# Designing a minibinder against a response regulator

The target is a response regulator, or possibly one domain of it.

Target sequence: MGRRILVIEDHADNLDLMVYLLGAFGYRVSTARNGREGLDCAARERPDVIICDIQMPVMDGYQVIHELKHNPDLAAIPVIAVTAFAMPGDRQKVMAAGFDGCFTKPIDAETFVQQMREFIPQGPQTGTQSGSHTDTGCEESGHDTDS

Starting binder sequence: QSHYREAFLRQLRQFEFVLRFISRGHFERLDPEARRLLREIVRRVSSEDGEELVRSGEEFVEKFARALARVDPLAARVFRILFRQAKEALQQ

Predicted structure:
């Protein structure tokens, strides 16, 4: 019923926590375990927001944001970084790359939820109209949080 | 010292915060024994008993985690992750 969020995260514990929290607040969550899978999912589903870990093997979050922002069909989708660094220079680098916000790891559940409410307006959206839940390179949260 | 204590209390608060979501989302789907376990965990985490629960209650909370996994495996994994993180912070 709520907005669709794509989470791109290669670390299983971080992914599980984010998916659970987002689902508990009514967001529809799809997941990708690497940057290439994330880009494919974004093109297919056109999510309302992308949450993307920066530190991933092979294709990192900077490469992901670069490809998103240089694809006219996807460039308007807000992208929020997740990163292990919280140094002032790190935030400036993240924002300069085109991210619309950033979280630091480790994910604090209460802070995460509050900041997500600020980044993602609440309310019913039809953000899945153009996309089917099928499939290719994209996984909805297929865990027991799907209805 | 106080740095480690603050880290533990933050992790315990995080465990409590998410536990409340688990309770709201799943209480009605749990069998009566699991409901009793959940109520007791919530009670202890919300009180001064939370530290002792983390210190010595692993077997007790795991009994609940197994029951939760039968209705929501993701919630059970998250529950276990957060309990482990609190325990690790306490052992600092």

Nothing here is measured: every structure and every effect on binding is a computed prediction.

## Isoleucine in place of Gln14 and Leu74, serine in place of Ala75, tyrosine in place of Arg77

How does the binder respond to one change in helix 1 and three in helix 4?

Result: This candidate ranks far worse than the starting design, which is kept.

Originally, the binder's Gln14 hydrogen-bonds to the backbone of target Ile107 and Ala109, Arg77 forms a salt bridge with target Asp16, and Leu74 and Ala75 lie against target Tyr20. Isoleucine's side chain cannot hydrogen-bond and tyrosine lacks a positive charge, so two polar anchors are probably lost. The candidate has no reliable placement on the target to check this against.

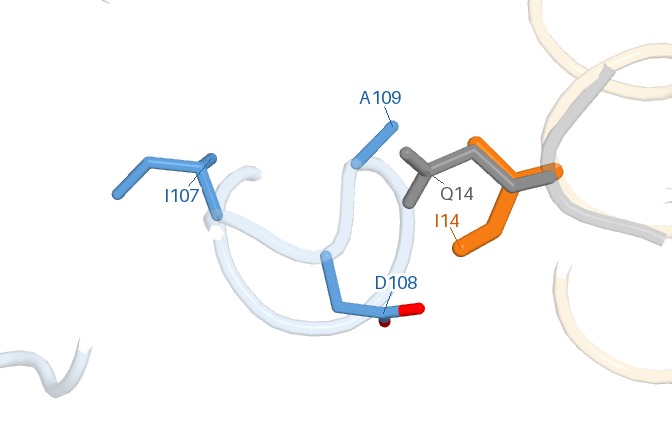
Isoleucine in place of Gln14, overlaid on the earlier pose near target Ile107, Asp108 and Ala109, with the old side chain gray, the new one orange and target residues blue. In every panel, a dashed line is a polar contact in that particular model; the discussion ignores those that don't recur across predictions.

## Histidine in place of Phe17, glycine in place of Ala75, tyrosine in place of Arg84

What happens when these two helices trade aromatic rings and lose a methyl group?

Result: Predicted binding is greatly reduced, and the starting design stays.

The binder's Phe17 rests on target Ala109 and Glu110, whereas the smaller, more polar histidine only grazes Glu110. Gly75 hardly reaches target Tyr20, and Tyr84 gives up arginine's salt bridge to target Asp13. Binder Asp72 gains a hydrogen bond to Tyr20 while His26 loses its packing there, and the gain apparently cannot offset so many losses.

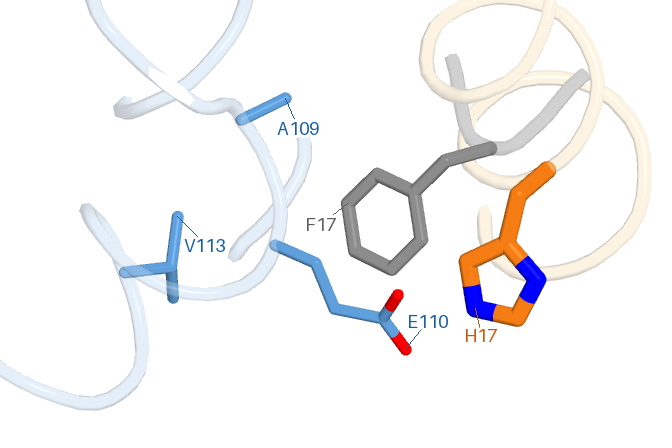
Histidine in place of Phe17, beside target Ala109, Glu110 and Val113.

## Methionine in place of Arg24, glutamate in place of Asp49, tryptophan in place of Gln85

What comes of changes spread over the binder's helices 1, 3 and 4?

Result: The candidate ranks better and becomes the best design so far, carrying all three changes forward.

None of the old residues holds a steady contact, nor do Met24 and Glu49. Trp85, however, reaches target Asp13 and Leu17, and binder His26 switches from packing against target Tyr20 to hydrogen-bonding with it. Covering a leucine with a broad hydrophobic ring is a plausible source of the gain, though tryptophan is not tested alone.

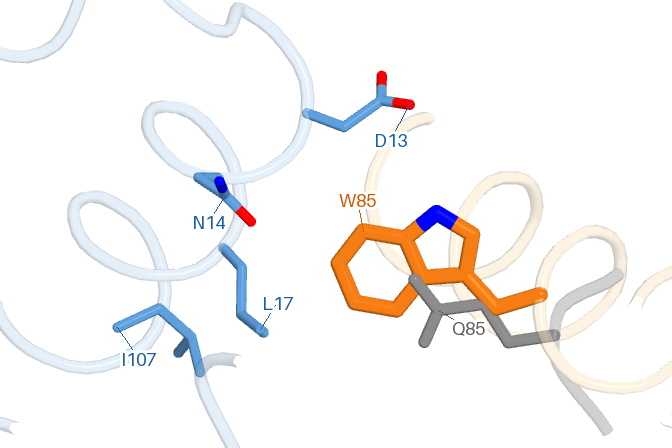
Tryptophan in place of Gln85, with target Asp13, Asn14, Leu17 and Ile107.

## Tyrosine in place of His26, phenylalanine in place of Ala75, threonine in place of Arg84

How do two larger rings and a shorter side chain suit the binder's helices 1 and 4?

Result: This is expected to be a much weaker binder than the best design so far, and is dropped.

Binder His26 and Ala75 both meet target Tyr20, so larger rings may crowd it. Threonine, short and neutral, cannot reproduce Arg84's salt bridge to target Asp13. Both ideas remain inferences, because no dependable complex is predicted.

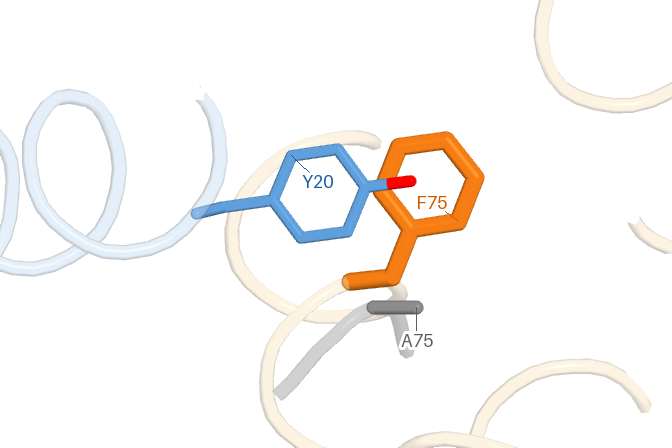
Phenylalanine in place of Ala75, next to target Tyr20.

## Alanine in place of Phe17, isoleucine in place of Val18 and Val78, tyrosine in place of Arg77

What follows from altering a neighboring pair in each of those helices?

Result: The candidate ranks far worse, so none of its changes is kept.

In the best design so far, Phe17 covers target Ala109, Glu110 and Val113, a surface alanine is too small to span. Tyrosine removes the charge that pairs with target Asp16. Binder Val18 only brushes the target, while Val78 sits against target Asp16, Leu17 and Tyr20. With the new binding arrangement uncertain, the isoleucines cannot be judged.

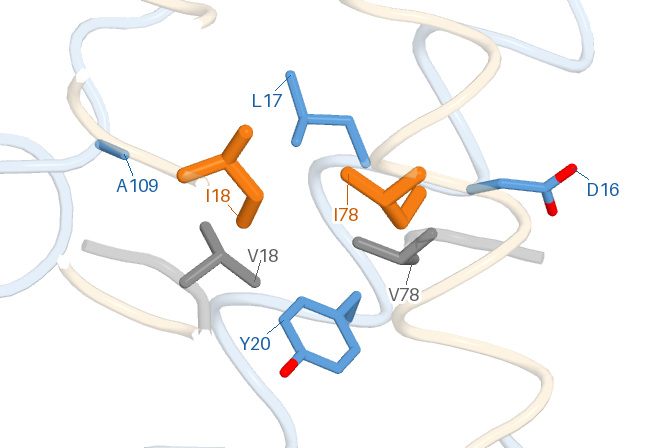
Isoleucine in place of Val78 and Val18, with target Asp16, Leu17, Tyr20 and Ala109.

## Valine in place of Phe21, alanine in place of Gly25, glycine in place of Glu58, methionine in place of Leu82

How does the binder fare with resized side chains in helices 1, 3 and 4?

Result: Predicted binding is improved, and this becomes the best design so far, with all four changes retained.

Phe21 packs only against target Phe25, but the smaller valine reaches target Tyr20, Leu21 and Phe25, perhaps by settling more closely into this hydrophobic patch. Flexible Met82 finds target Leu17, which Leu82 does not steadily touch. Ala25 just brushes Tyr20, and position 58 stays clear of the target. Each change's share of the gain is unknown.

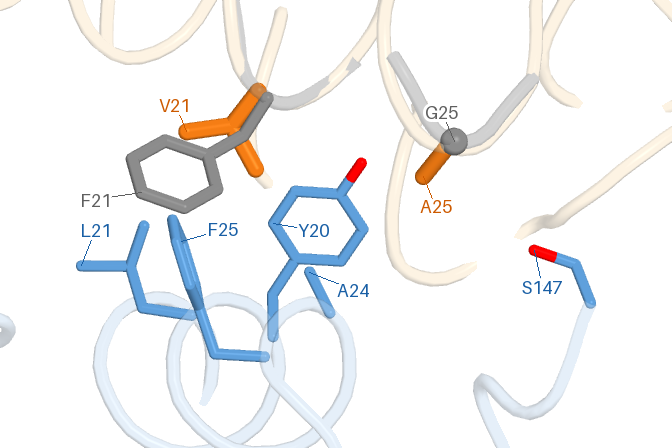
Valine in place of Phe21 and alanine in place of Gly25, with the old binder overlaid on the new pose near target Tyr20, Leu21, Ala24 and Phe25.

## Arginine in place of Gln14, valine in place of Phe17, histidine in place of Arg77

What if an arginine enters helix 1 and another leaves helix 4, while a ring gives way to valine?

Result: The candidate ranks far below the best design so far and is set aside.

Arg14 lies against target Pro106, losing glutamine's contact with Asp108 and its bond to the Ala109 backbone. Val17 keeps target Ala109 but not Glu110. His77 hydrogen-bonds to target Asp16 without a salt bridge, and binder Val78 loses Asp16. Both helices seem to hold less firmly.

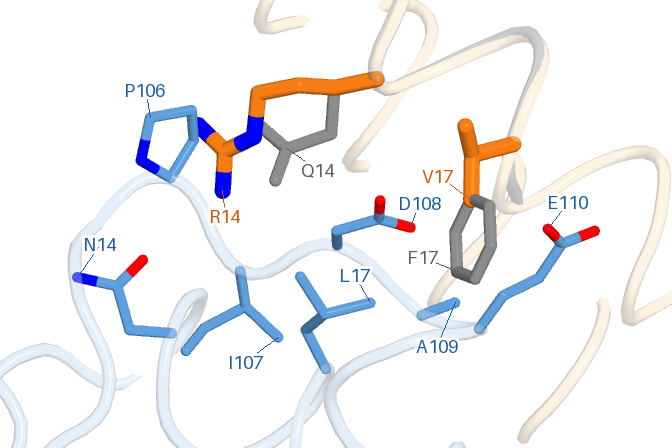
Arginine in place of Gln14 and valine in place of Phe17, with the old binder overlaid on the new pose near target Pro106, Asp108, Ala109 and Glu110.

## Tyrosine in place of Phe17 and Arg77, valine in place of Trp85

What do two tyrosines and a smaller residue late in helix 4 do for the binder?

Result: A weaker binder is expected, and the changes are discarded.

The pose shifts. Tyr17 keeps target Ala109 and Glu110 and adds Val113, so the aromatic packing survives. Tyr77 leans on target Asp16 and hydrogen-bonds to Asp13, but the salt bridge is gone, and Val85 falls short of target Leu17. These helix 4 losses may explain the decline.

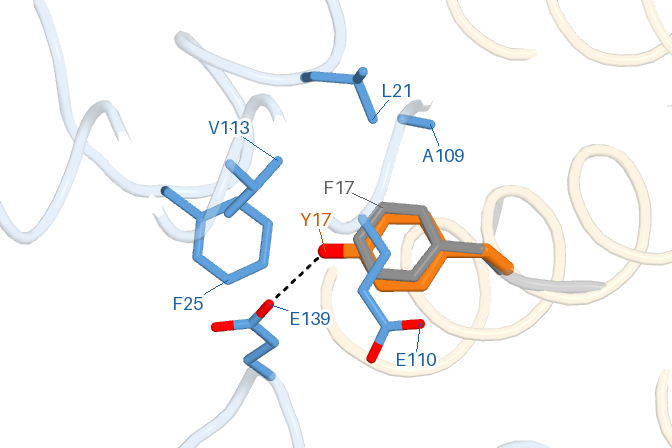
Tyrosine in place of Phe17, with the old binder overlaid on the new pose near target Ala109, Glu110 and Val113.

## Alanine in place of Arg10 and Met82, asparagine in place of Gln14, serine in place of His26

What is the effect of shortening three side chains in helix 1 and one in helix 4?

Result: Predicted binding is essentially unchanged, and the best design so far stays.

Asn14 loses target Asp108, but its amide preserves glutamine's bond to the backbone of target Ala109. Position 10 makes no steady contact either way. Ser26 gives up the hydrogen bond to target Tyr20 and most of the packing, and Ala82 loses target Leu17. The His26 and Met82 contacts therefore appear dispensable, at least in this combination.

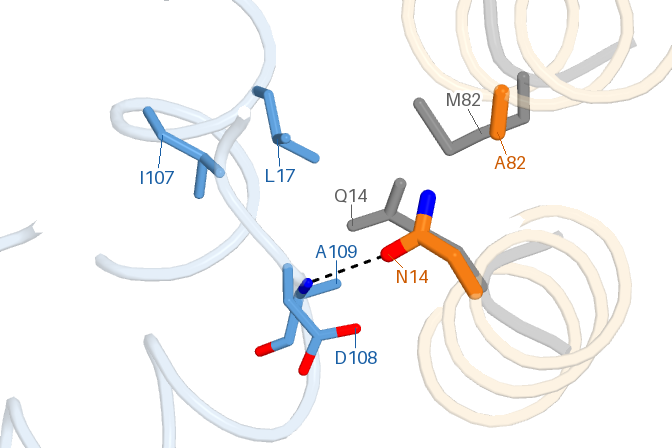
Asparagine in place of Gln14 and alanine in place of Met82, with target Leu17, Ile107, Asp108 and Ala109.

## Asparagine in place of Gln14, methionine in place of Phe17, alanine in place of Val21, glutamine in place of Arg77

How does the same asparagine do alongside different changes in helices 1 and 4?

Result: This candidate ranks much worse and is not kept.

In a shifted pose, Asn14 bonds to the backbone of target Ile107 and Ala109. Met17 retains only target Glu110, Ala21 slips from the hydrophobic patch to merely skim target Tyr20, and Gln77 replaces the salt bridge to target Asp16 with a hydrogen bond. Since asparagine is tolerated in the previous candidate, these other changes are likelier causes.

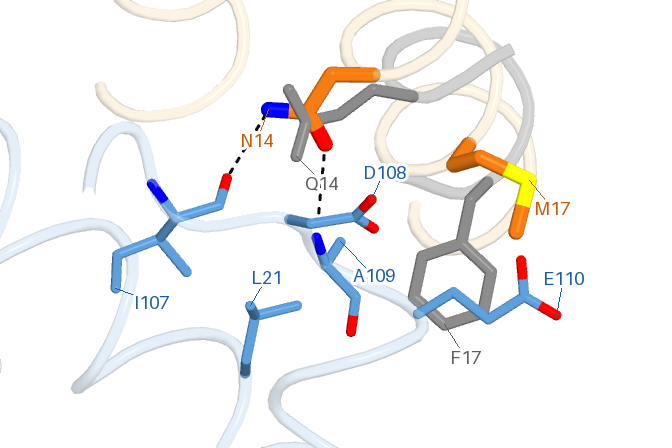
Asparagine in place of Gln14 and methionine in place of Phe17, near target Ile107, Ala109 and Glu110.

## Tryptophan in place of Gln14, valine in place of His26, arginine in place of Ile81

What happens with a reshaped helix 1 and another positive charge in helix 4?

Result: Predicted binding is sharply reduced, leaving the best design so far in place.

Trp14 touches target Leu21, Ile107, Asp108, Ala109 and Phe112, and its backbone partner becomes Ile107 instead of Ala109. Arg81 adds a salt bridge to target Asp13. Yet the binder shifts: its Phe17 trades target Glu110 for Phe25, its Val21 loses Phe25, its Leu74 loses target Val19, and Val26 scarcely meets target Tyr20. New contacts may come at the expense of the overall fit.

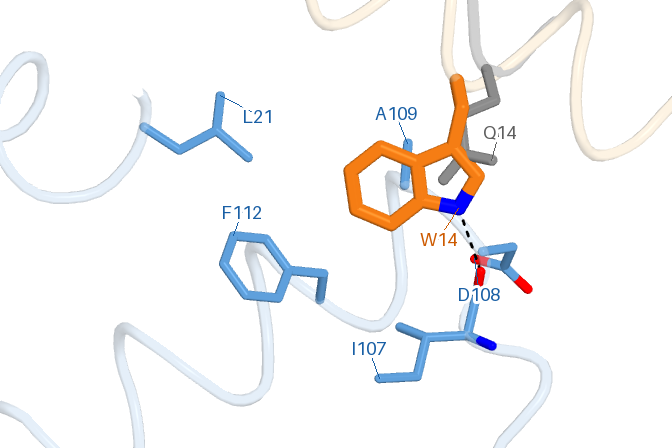
Tryptophan in place of Gln14, among target Leu21, Ile107, Asp108, Ala109 and Phe112.

## Arginine in place of Gln14, alanine in place of Asp72, isoleucine in place of Arg77, valine in place of Ile81

How does the binder do with charges rearranged across helix 1, a loop and helix 4?

Result: The candidate is expected to bind far more weakly and goes no further.

Arg14 only grazes the target's loop from Pro106 to Asp108, without glutamine's backbone bond. Ile77 touches target Asp16 but cannot pair with its charge. Ala72 loses a faint contact with target Thr145, Val81 keeps target Asp13, and binder Trp85 gains Asp13. The missing polar anchors are the likeliest explanation.

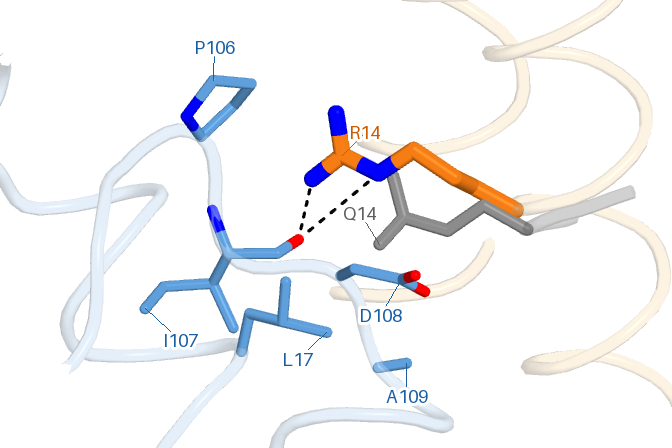
Arginine in place of Gln14, beside target Pro106, Ile107, Asp108 and Ala109.

## Isoleucine in place of Gln14, tryptophan in place of Ile22, tyrosine in place of Arg29

What does a more hydrophobic helix 1 bring?

Result: It ranks far worse than the best design so far, which is retained.

No trustworthy pose emerges. Isoleucine removes the amide that binds the target's Ala109 backbone, and tryptophan may be too bulky where binder Ile22 meets target Tyr20. Binder Arg29 has no steady contact to lose.

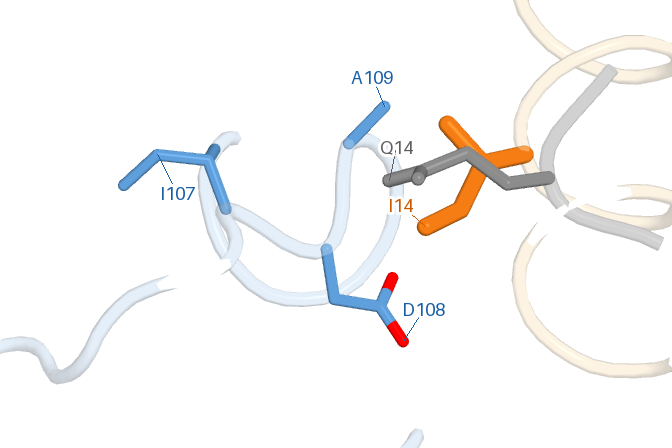
Isoleucine in place of Gln14, near target Ile107, Asp108 and Ala109.

## Arginine in place of Phe17, leucine in place of Ile22, glycine in place of His26

How does helix 1 take a new charge, a differently branched side chain and a glycine?

Result: A much weaker binder is predicted, so these changes are left behind.

Arg17 touches target Glu110 without forming a salt bridge, and loses target Ala109. Leu22 makes only glancing contact with target Tyr20, and Gly26 none that is steady. Binder Gln14 gains a bond to the target's Ile107 backbone. With serine tolerated at 26, suspicion falls more on positions 17 and 22, though glycine may also loosen the helix.

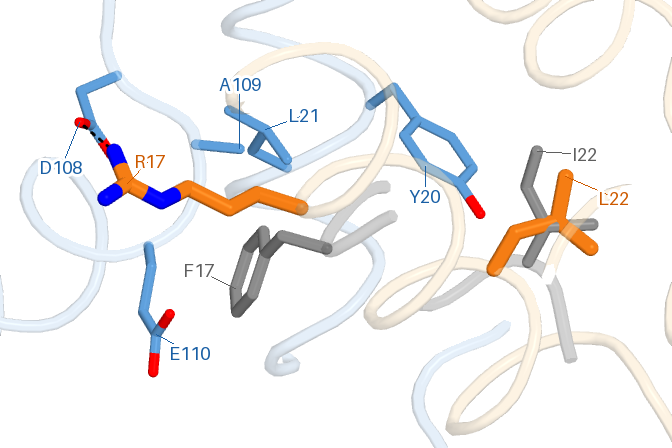
Arginine in place of Phe17 and leucine in place of Ile22, with target Tyr20, Ala109 and Glu110.

## Phenylalanine in place of Val21, glutamate in place of Asp72, isoleucine in place of Leu74

What if helix 1 regains its original ring while the loop and helix 4 take conservative changes?

Result: The candidate ranks worse and is not adopted.

Phe21 keeps valine's partners and adds target Ala24, so lost packing there is not the explanation. Ile74 holds target Val19 and Tyr20 but loses Asp16 and Thr145, and Glu72 no longer brushes Thr145. Isoleucine branches nearer the backbone than leucine and may fit less well, although its effect is not isolated.

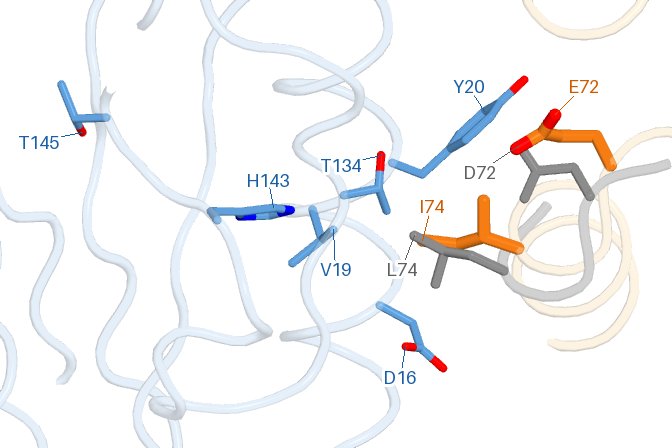
Isoleucine in place of Leu74 and glutamate in place of Asp72, with target Asp16, Val19, Tyr20 and Thr145.

## Arginine in place of Ile22, leucine in place of Ala75, tryptophan in place of Val78

What comes of three larger side chains in helices 1 and 4?

Result: Predicted binding is heavily reduced, and the best design so far stands.

All three old binder residues nestle against target Tyr20, and Val78 also meets target Asp16 and Leu17. Added bulk and charge may keep the helices from seating, but the predicted placement is too uncertain to show a clash.

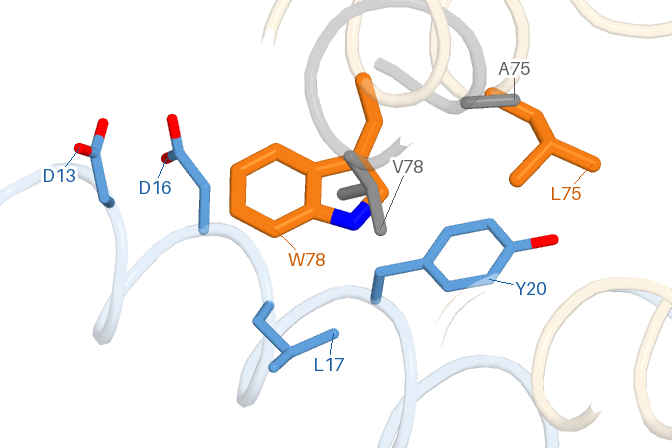
Tryptophan in place of Val78 and leucine in place of Ala75, with target Asp13, Asp16, Leu17 and Tyr20.

## The best design and what the target favors

The best design overall comes from the sixth candidate and carries Val21, Met24, Ala25, Glu49, Gly58, Met82 and Trp85. It ranks far better than the start, with a confidently predicted interface in which binder Met24 also rests on target Ala24.

Final binder sequence: QSHYREAFLRQLRQFEFVLRVISMAHFERLDPEARRLLREIVRRVSSEEGEELVRSGGEFVEKFARALARVDPLAARVFRIMFRWAKEALQQ

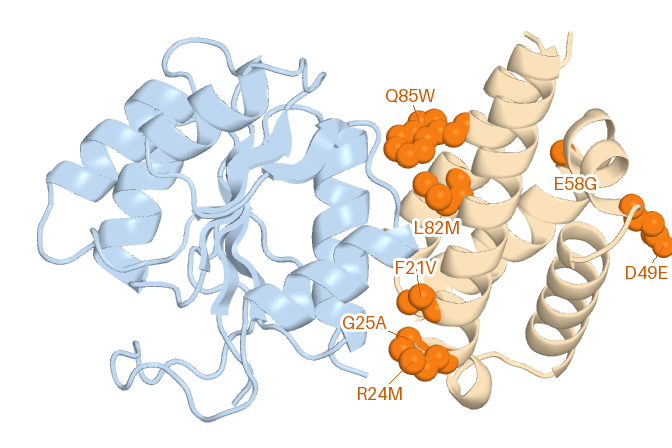
The final complex, with the target pale blue, the binder pale orange and side chains that differ from the start shown as orange spheres.

Because changes always come in groups, these preferences are inferences. In the binder's helix 1, the predictions favor an amide at 14, glutamine or asparagine, to bond with the target's Ala109 backbone. They favor phenylalanine at 17 over target Ala109 and Glu110, with tyrosine preserving that packing, and valine at 21 against target Tyr20, Leu21 and Phe25. Binder positions 26 and 82 appear more forgiving.

Around target Tyr20, the predictions favor a close fit from binder Ile22, Leu74, Ala75 and Val78. Further along helix 4, they favor Trp85 over target Leu17, nonpolar Ile81 against target Asp13, and Arg77 and Arg84 paired with target Asp16 and Asp13, respectively.

They disfavor removing either arginine, losing the benzene ring at 17, putting arginine or a hydrophobic residue at 14, resizing position 75, or adding bulk at 22 and 78. Extra contacts alone do not ensure better predicted binding, especially when they displace existing ones.